The target was tail completion protein gp17 from Bacillus phage SPP1.

Target sequence: MTWKLASRALQKATVENLESYQPLMEMVNQVTESPGKDDPYPYVVIGDQSSTPFETKSSFGENITMDFHVWGGTTRAEAQDISSRVLEALTYKPLMFEGFTFVAKKLVLAQVITDTDGVTKHGIIKVRFTINNN

Starting nanobody, numbered sequentially along the chain: QLQLVESGGGLVQPGGSLRLSCEASGFTVSTNPSGWYRQAPGKQRELVAFIATSGSTEYADSVKGRFTISRDNAKNTVYLQMNSLRPEDTAIYYCAAILFRGGWWIDYWGKGTPVTVSS

The predicted pose of the binder on its target:
């Protein structure tokens, strides 16, 4: 099992959970890796990943931290609400992906900032996923 | 300490019904998300139905209108009512729950209960 395979599988699983969660999808126009220049706000962007391997006496696996970005919302409160729905979509049920067993998830960071333009709201959610390699 | 114990599986004819039960211990179903996944031979485990803490439900498209998830907080049990069963519903059905503790969301799984739909 390589870092590339777990990362790809995790991204697919998280996108599926996000897109299947209607309370989120009622508030955003899309979930994407690569928004187009003129794509309408609000939307969620799947951001960078980082991986740290681990071993125990009985298991081998990875901790993968994955970033999720909320762009848009007319107010800080709306951007916070969308960010909460992202976290709910990632955590309300087991993530399923091929060749890996999920163990746990941890919120690393959640914040909403105003972008350098002084207007656009930007939610940043970082979640650490603990998986065992089969 | 923490357990999910499924029951109610078995052999049933197409068009028939079964009710699966998942009794939880060590945590409460009223405050933790829980539900059902299934795994057919040679396939990946897939969602069947899930209840979020809020009470919102999610169903796989393949079971919508035929299956109903519910919970009984007094018995600390999650149910799956399966109606209009089809051969493609044949699988091992697993109860699952998410426990939030110490800043972590942790997955718990039962051992599974087999369901076979055949004539």
């Amino acid at each position: 099992m390589t870092w590339k395979l777990a990362s790809r599988a995790l991204q697919k699983a998280t996108v599926e959970n996000l897109e299947s969660y209607q309370p989120l999808m009622e508030m955003v126009n899309q979930v994407t890796e690569s928004p187009g220049k003129d794509d309408p706000y609000p939307y969620v962007v799947i951001g960078d990943q980082s991986s740290t391997p681990f071993e125990t006496k009985s298991s081998f696996g990875e901790n993968i931290t994955m970033d999720f970005h909320v762009w848009g919302g007319t107010t800080r409160a709306e951007a916070q609400d969308i960010s909460s729905r992202v976290l709910e979509a990632l955590t309300y049920k087991p993530l399923m992906f091929e060749g890996f067993t999920f163990v746990a998830k941890k919120l690393v960071l959640a914040q909403v900032i105003t972008d350098t333009d002084g207007v656009t709201k930007h939610g940043i959610i970082k979640v650490r996923f603990t998986i065992n390699n089969n | 300490q923490l357990q999910l114990v499924e029951s109610g599986g078995g052999l049933v004819q197409p068009g028939g019904s079964l009710r699966l039960s998942c009794e939880a211990s060590g945590f409460t179903v009223s405050t933790n998300p829980s539900g059902w996944y299934r795994q057919a031979p040679g396939k990946q485990r897939e969602l069947v139905a899930f209840i979020a803490t809020s009470g919102s439900t999610e169903y796989a498209d393949s079971v919508k209108g035929r299956f109903t998830i519910s919970r009984d907080n007094a018995k600390n049990t999650v149910y799956l009512q399966m109606n209009s069963l089809r051969p493609e519903d044949t699988a091992i059905y697993y109860c699952a729950a998410i426990l939030f503790r110490g800043g972590w969301w942790i997955d718990y799984w039962g051992k599974g209960t087999p369901v076979t739909v055949s004539s």

All structures, and all gains, losses and ties in binding, were computed rather than measured.

The first step made A96->L + W104->Y + D107->L, and computationally this binder compared very unfavorably with the starting design, which remained the template. Binder W104 had rested against target A104, K105, K106 and R128, while binder D107 had formed a salt bridge with target K105. The variant could not be placed reliably on the target, so no single edit could be blamed.

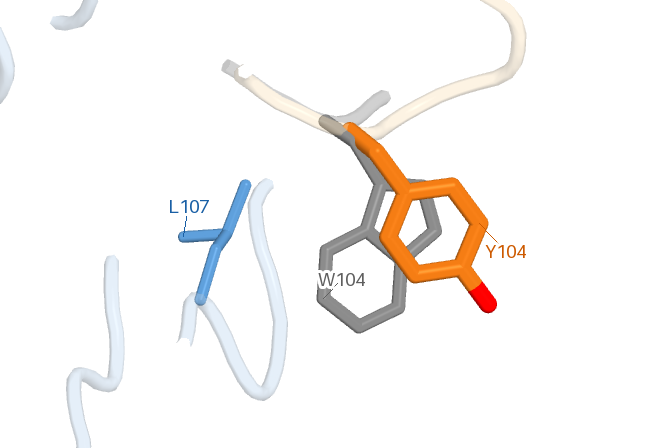
W104->Y near target L107, with the old binder overlaid on the new pose, the old side chain gray, the new one orange and the target blue. Dashes in these pictures mark polar contacts in a single prediction; a bond that most other predictions lack is treated as absent in the text.

Grafting W105->T + I106->Y onto the template slightly loosened its predicted grip. In the binder's CDR3, threonine kept the backbone hydrogen bond to target K105 but no longer reached target L87 and L107, two leucines well suited to a broad indole ring. Binder Y106 settled against target A104. Other contacts came and went, so the smaller hydrophobic surface was only one possible cause.

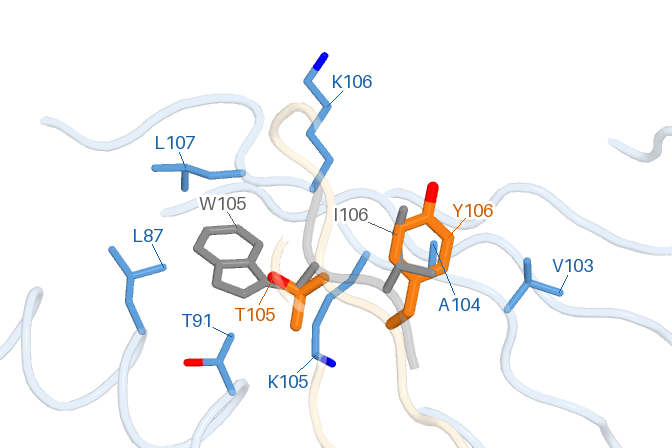
W105->T + I106->Y beside target L87, T91 and V103 through L107.

The A52->S + E58->Y + G103->E variant was modelled as affinity-reducing. In CDR2, tyrosine 58 lay against target Y92 but gave up the glutamate's hydrogen bond to it and its salt bridge to target K93. Binder S52 found no lasting partner, and a new salt bridge from binder E103 to target K106 did not rescue the combination.

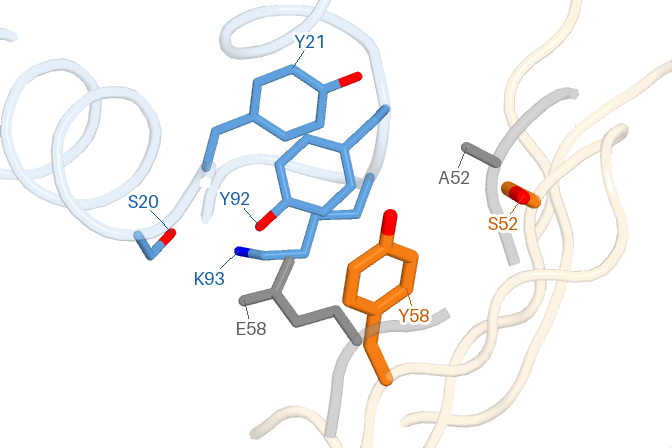
E58->Y + A52->S with target S20, Y21, Y92 and K93.

E58->N + W105->H was predicted to leave the binder about as potent as the template, which was retained. Asparagine still hydrogen-bonded to target Y92, without a salt bridge to K93. Histidine preserved the backbone bond to target K105 but lost both target leucines. Either those losses mattered little, or gains elsewhere, including a hydrogen bond from binder Q44 to target E98, offset them.

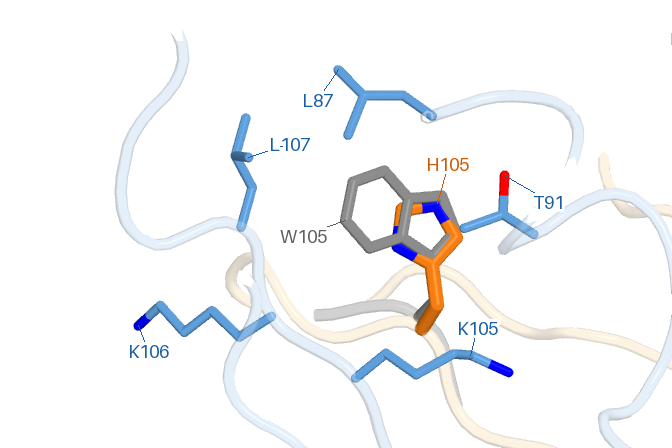
W105->H among target L87, T91, K105, K106 and L107.

In the calculations, the binder carrying W104->K + W105->A + D107->Y bound far less favorably than the template. No dependable binding arrangement emerged. The step stripped both tryptophans from CDR3 and made the loop more positive opposite target K105 and K106, so lost packing and charge repulsion were both plausible causes.

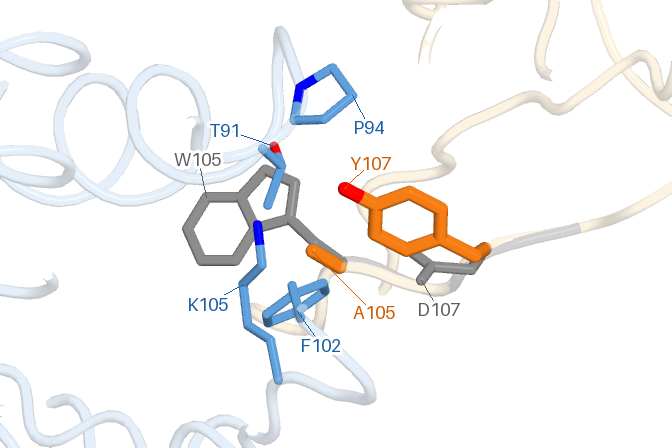
W105->A + D107->Y near target T91, P94, F102 and K105, with the old binder superimposed on the new pose.

Adding A52->P + T57->I + I98->V improved the modelled grip, and this design became the template. Proline 52 reached target Y92, where alanine had made no lasting contact. The smaller valine 98 still covered target K93 and P94, and binder I57 stayed off the interface. Binder I106 also gained contact with target F102, and binder D107 bonded to the backbone of target L95. The gain belonged to the edits jointly.

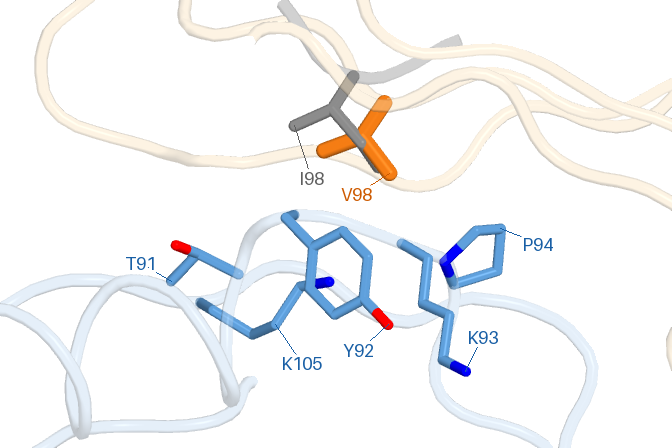
I98->V facing target T91, Y92, K93, P94 and K105.

S34->T + R101->Q lowered the computed affinity and was dropped. Neither binder position held a steady contact with the target before or after, and the changes elsewhere were added packing. The contacts did not explain the decline.

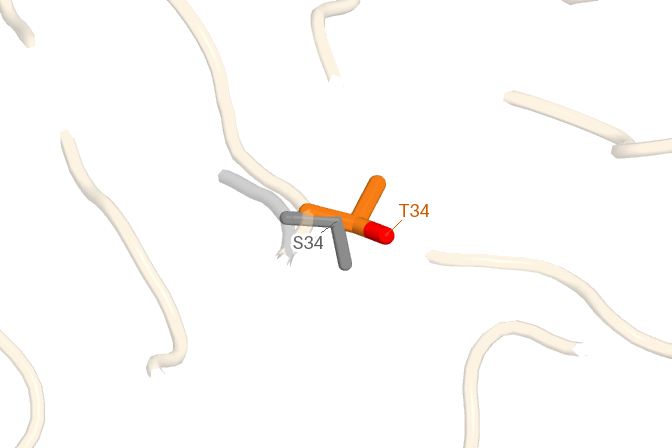
S34->T, with no target residue near enough to draw.

P33->S + L99->V rendered the binder more potent in the prediction, and both edits entered the template. In CDR1, proline 33 had only grazed target Y92, whereas serine hydrogen-bonded to its backbone. A small hydroxyl group can suit an exposed loop backbone, which made this a plausible reason. Binder position 99 stayed clear of the target, although an indirect contribution remained possible.

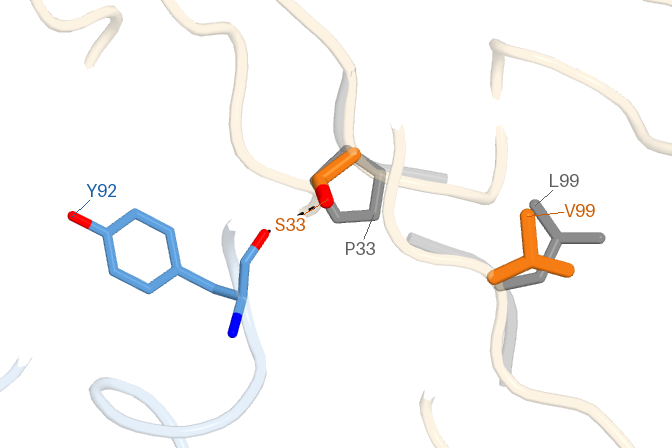
P33->S + L99->V shown with target Y92.

Computationally, the binder carrying E58->I alone bound more favorably than the template and replaced it. Isoleucine kept the packing against target Y92 while surrendering the hydrogen bond to it and the salt bridge to target K93. Those polar contacts may barely have repaid the cost of taking water from a carboxylate, consistent with the earlier tie involving asparagine. Tyrosine had also removed the charge, but it was bulkier and came with other edits.

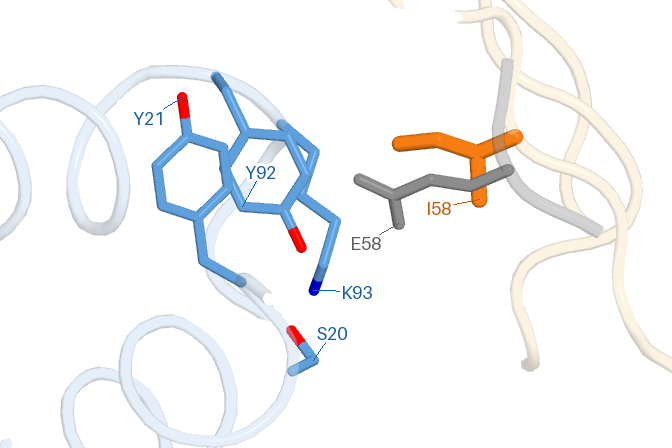
E58->I next to target S20, Y21, Y92 and K93.

Introducing G103->R + D107->Y greatly loosened the predicted grip. Binder D107 had tied together target P94, the backbones of L95 and V103, and the charge of K105. Tyrosine instead bonded to target T91 and K105, while binder R103 engaged the backbones of target L107 and V108. The binder shifted, and its framework residues Y37 and R45 came off target M96. The new hydrogen bonds apparently could not make up for the original seating.

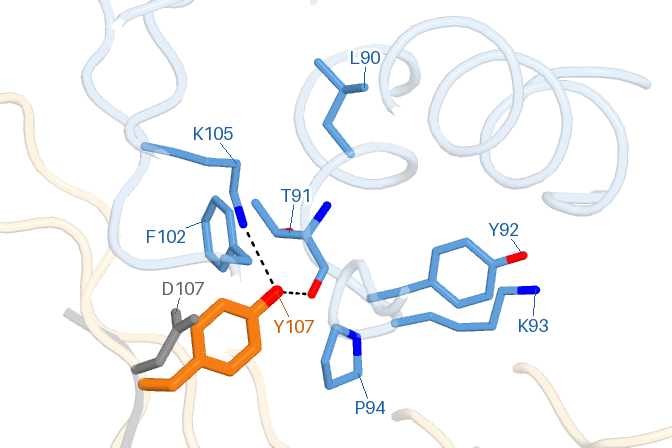
D107->Y near target L90 through P94, F102 and K105, with the old binder overlaid on the new pose.

The single edit W104->F was affinity-reducing in the model. Tryptophan had spanned target A104, K105, K106 and R128, whereas phenylalanine reached only K106. A large indole can lie along lysine and arginine side chains, and the smaller ring probably covered them less well. Binder S33 also lost its bond to target Y92.

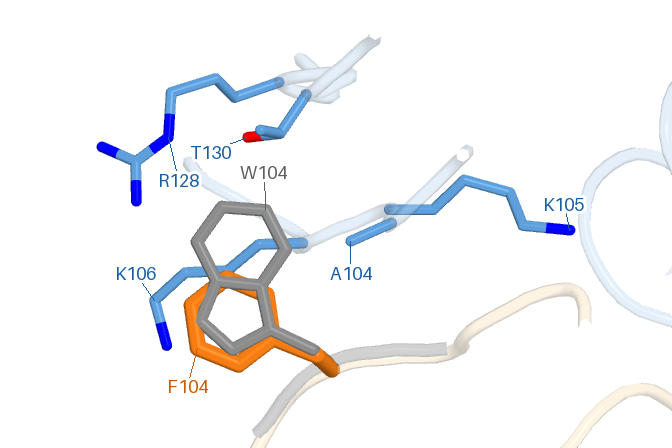
W104->F against target A104, K105, K106, R128 and T130.

A96->L + G103->I + D107->V left the binder far less potent than the template by prediction. It adopted a different pose, with binder L96 and V107 against target T91 and binder I103 over target Q80, A110 and Q111. Valine could not reproduce the aspartate's salt bridge, and leucine added bulk near target P94; either might have displaced the binder.

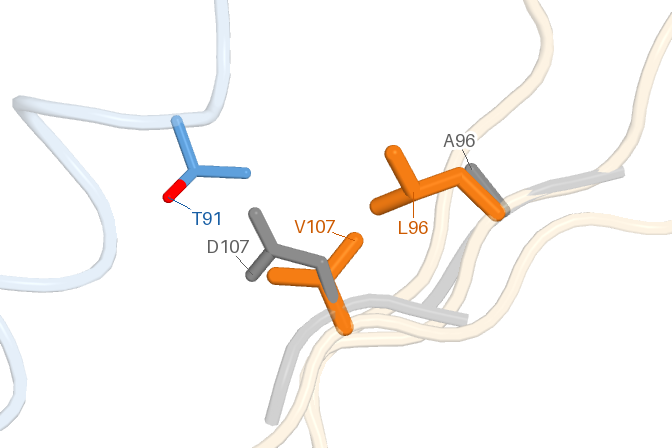
D107->V + A96->L beside target T91, with the old binder superimposed on the new pose.

With A96->W alone, computed binding was far less favorable than the template's. Binder A96 had only brushed target P94. Tryptophan touched the whole target stretch from T91 to P94, yet the binder moved, pulling its Y37 and R45 away from target M96. Alanine seemed valuable for the room it left, a reading that also fitted both steps with leucine there.

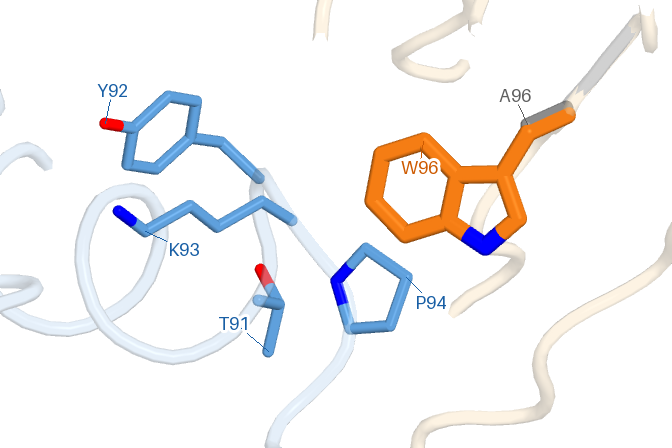
A96->W with target T91 through P94, the old binder laid over the new pose.

Grafting T28->S + I58->E + R101->Q onto the template left its modelled grip essentially unchanged, and the edits were not kept. Glutamate 58 recovered its hydrogen bond to target Y92 and salt bridge to K93, while binder positions 28 and 101 made no steady contact. The contacts did not explain why undoing a favorable edit cost nothing here; isoleucine's advantage may have depended on context.

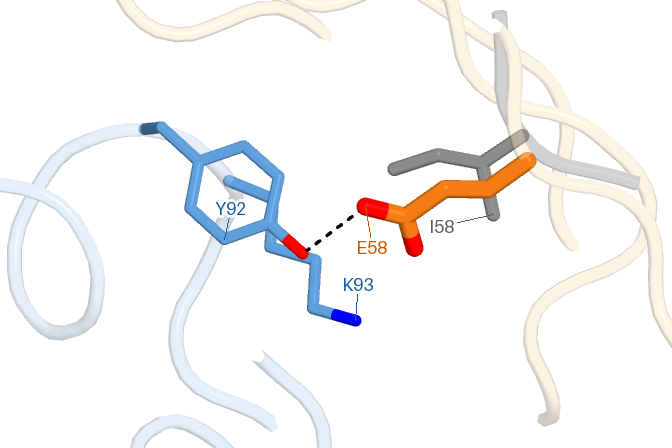
I58->E alongside target Y92 and K93.

The D107->W variant sharply reduced predicted affinity. Tryptophan lay on target K93 and P94 but lacked the aspartate's salt bridge to K105 and its bonds to the L95 and V103 backbones. Again the binder shifted, and its Y37 and R45 left target M96. This step isolated position 107 and suggested that a compact acidic residue there helped seat CDR3.

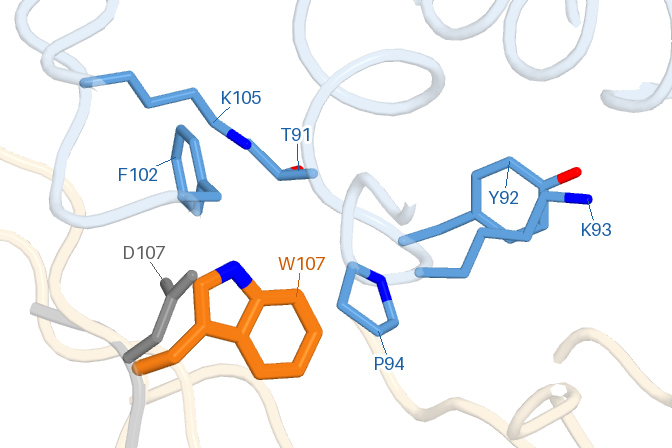
D107->W near target T91 through P94, F102 and K105, with the old binder overlaid on the new pose.

S33->P + R101->Q gave a binder expected to be about as potent as the template, which stayed in place. Proline exchanged serine's hydrogen bond for packing on target Y92, suggesting that the bond was dispensable. Binder Q101 again had no steady partner. Its presence in two ties pointed toward S34->T as the likelier cause of the earlier decline.

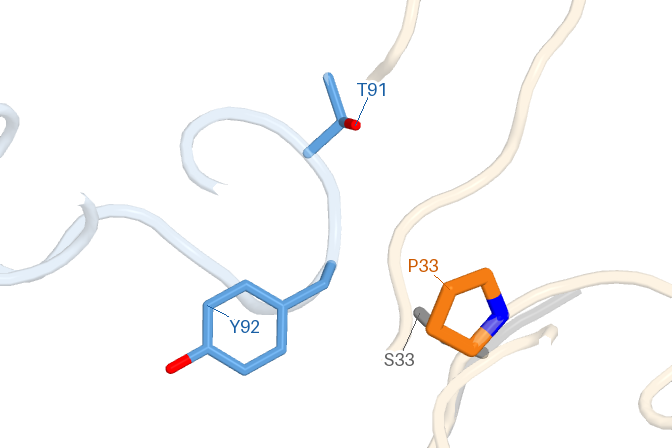
S33->P beside target T91 and Y92.

The binder carrying S33->P + V98->I compared unfavorably with the template in computed binding. Proline lost the hydrogen bond and only skimmed target Y92, while isoleucine added Y92 to its contacts with target K93 and P94. Since proline had just been tolerated, the extra carbon at binder position 98 may have crowded this target loop, though that edit was never tested alone.

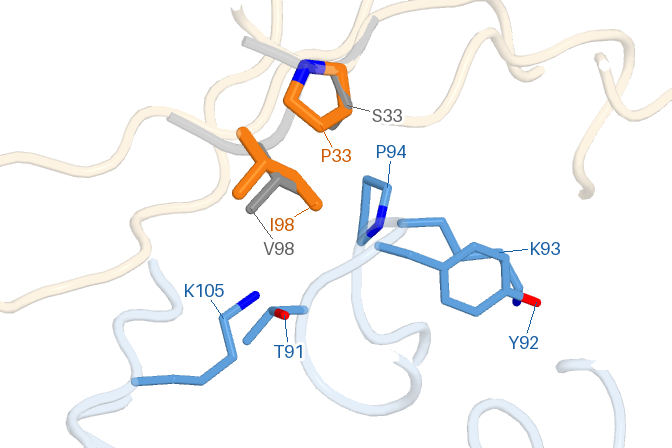
V98->I + S33->P with target T91 through P94 and K105.

Adding F50->W + P52->Y + W104->Q slightly tightened the predicted grip, and the edits were kept. Tryptophan 50 retained contact with target K93 and P94 and added packing and a hydrogen bond to the backbone at Y92. Tyrosine 52 extended to target Y21, E88 and K93, and the backbone of binder T53 bonded to target E88. Glutamine 104 touched only target A104. Given the phenylalanine result at that position, the broader CDR2 contact may have outweighed a loss in CDR3.

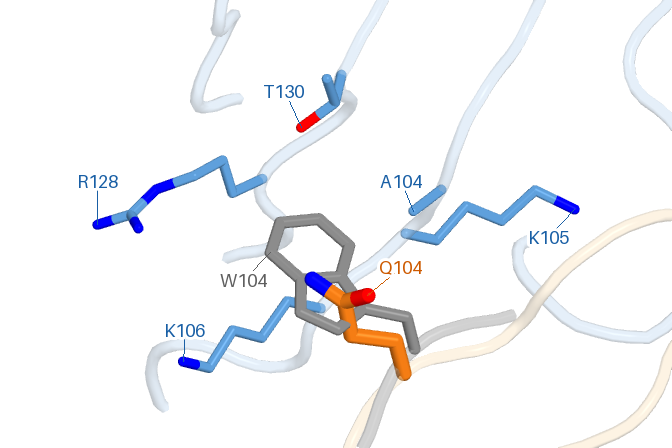
W104->Q near target A104, K105, K106, R128 and T130.

That design was the best overall, with far better predicted binding than the start. It carried P33->S + F50->W + A52->Y + T57->I + E58->I + I98->V + L99->V + W104->Q.

Final sequence: QLQLVESGGGLVQPGGSLRLSCEASGFTVSTNSSGWYRQAPGKQRELVAWIYTSGSIIYADSVKGRFTISRDNAKNTVYLQMNSLRPEDTAIYYCAAVVFRGGQWIDYWGKGTPVTVSS

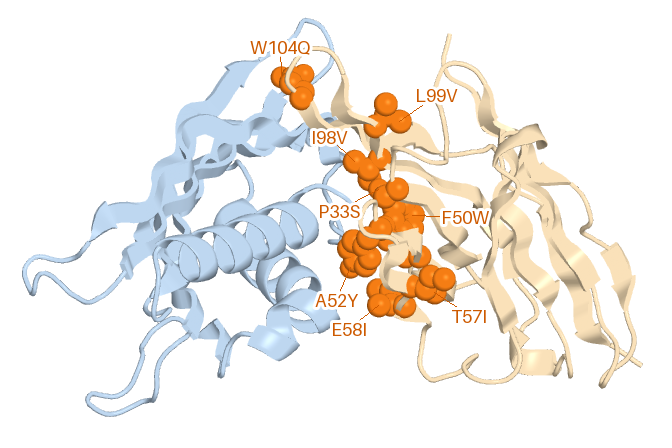
The whole final complex, with the target pale blue, the binder pale orange and side chains that differ from the start as orange spheres.

The predictions favored a binder that enclosed the target loop from Y92 to M96 without crowding it. Binder W50 and V98 covered target Y92, K93 and P94, while framework Y37, R45 and W109 held target M96. Valine appeared preferable to isoleucine at binder position 98. In CDR2, the best design had aromatics at 50 and 52, a slight gain seen only in combination, and isoleucine at 58, where a salt bridge was unnecessary. Serine suited binder position 33, although proline could be tolerated.

In CDR3, the predictions favored a small residue at 96 and aspartate at 107. Every variant that replaced either fared far worse, though the final model no longer showed the aspartate's salt bridge, so its size may have mattered as well as its charge. Tryptophan at binder position 105 combined a backbone bond to target K105 with packing on target L87 and L107, and variants there that kept the bond lost little or nothing. At binder position 104, tryptophan beat phenylalanine, and glutamine was accepted only alongside the CDR2 edits. The clearest things to avoid were bulk at 96 and hydrophobic or aromatic side chains at 107, even where they offered new contacts.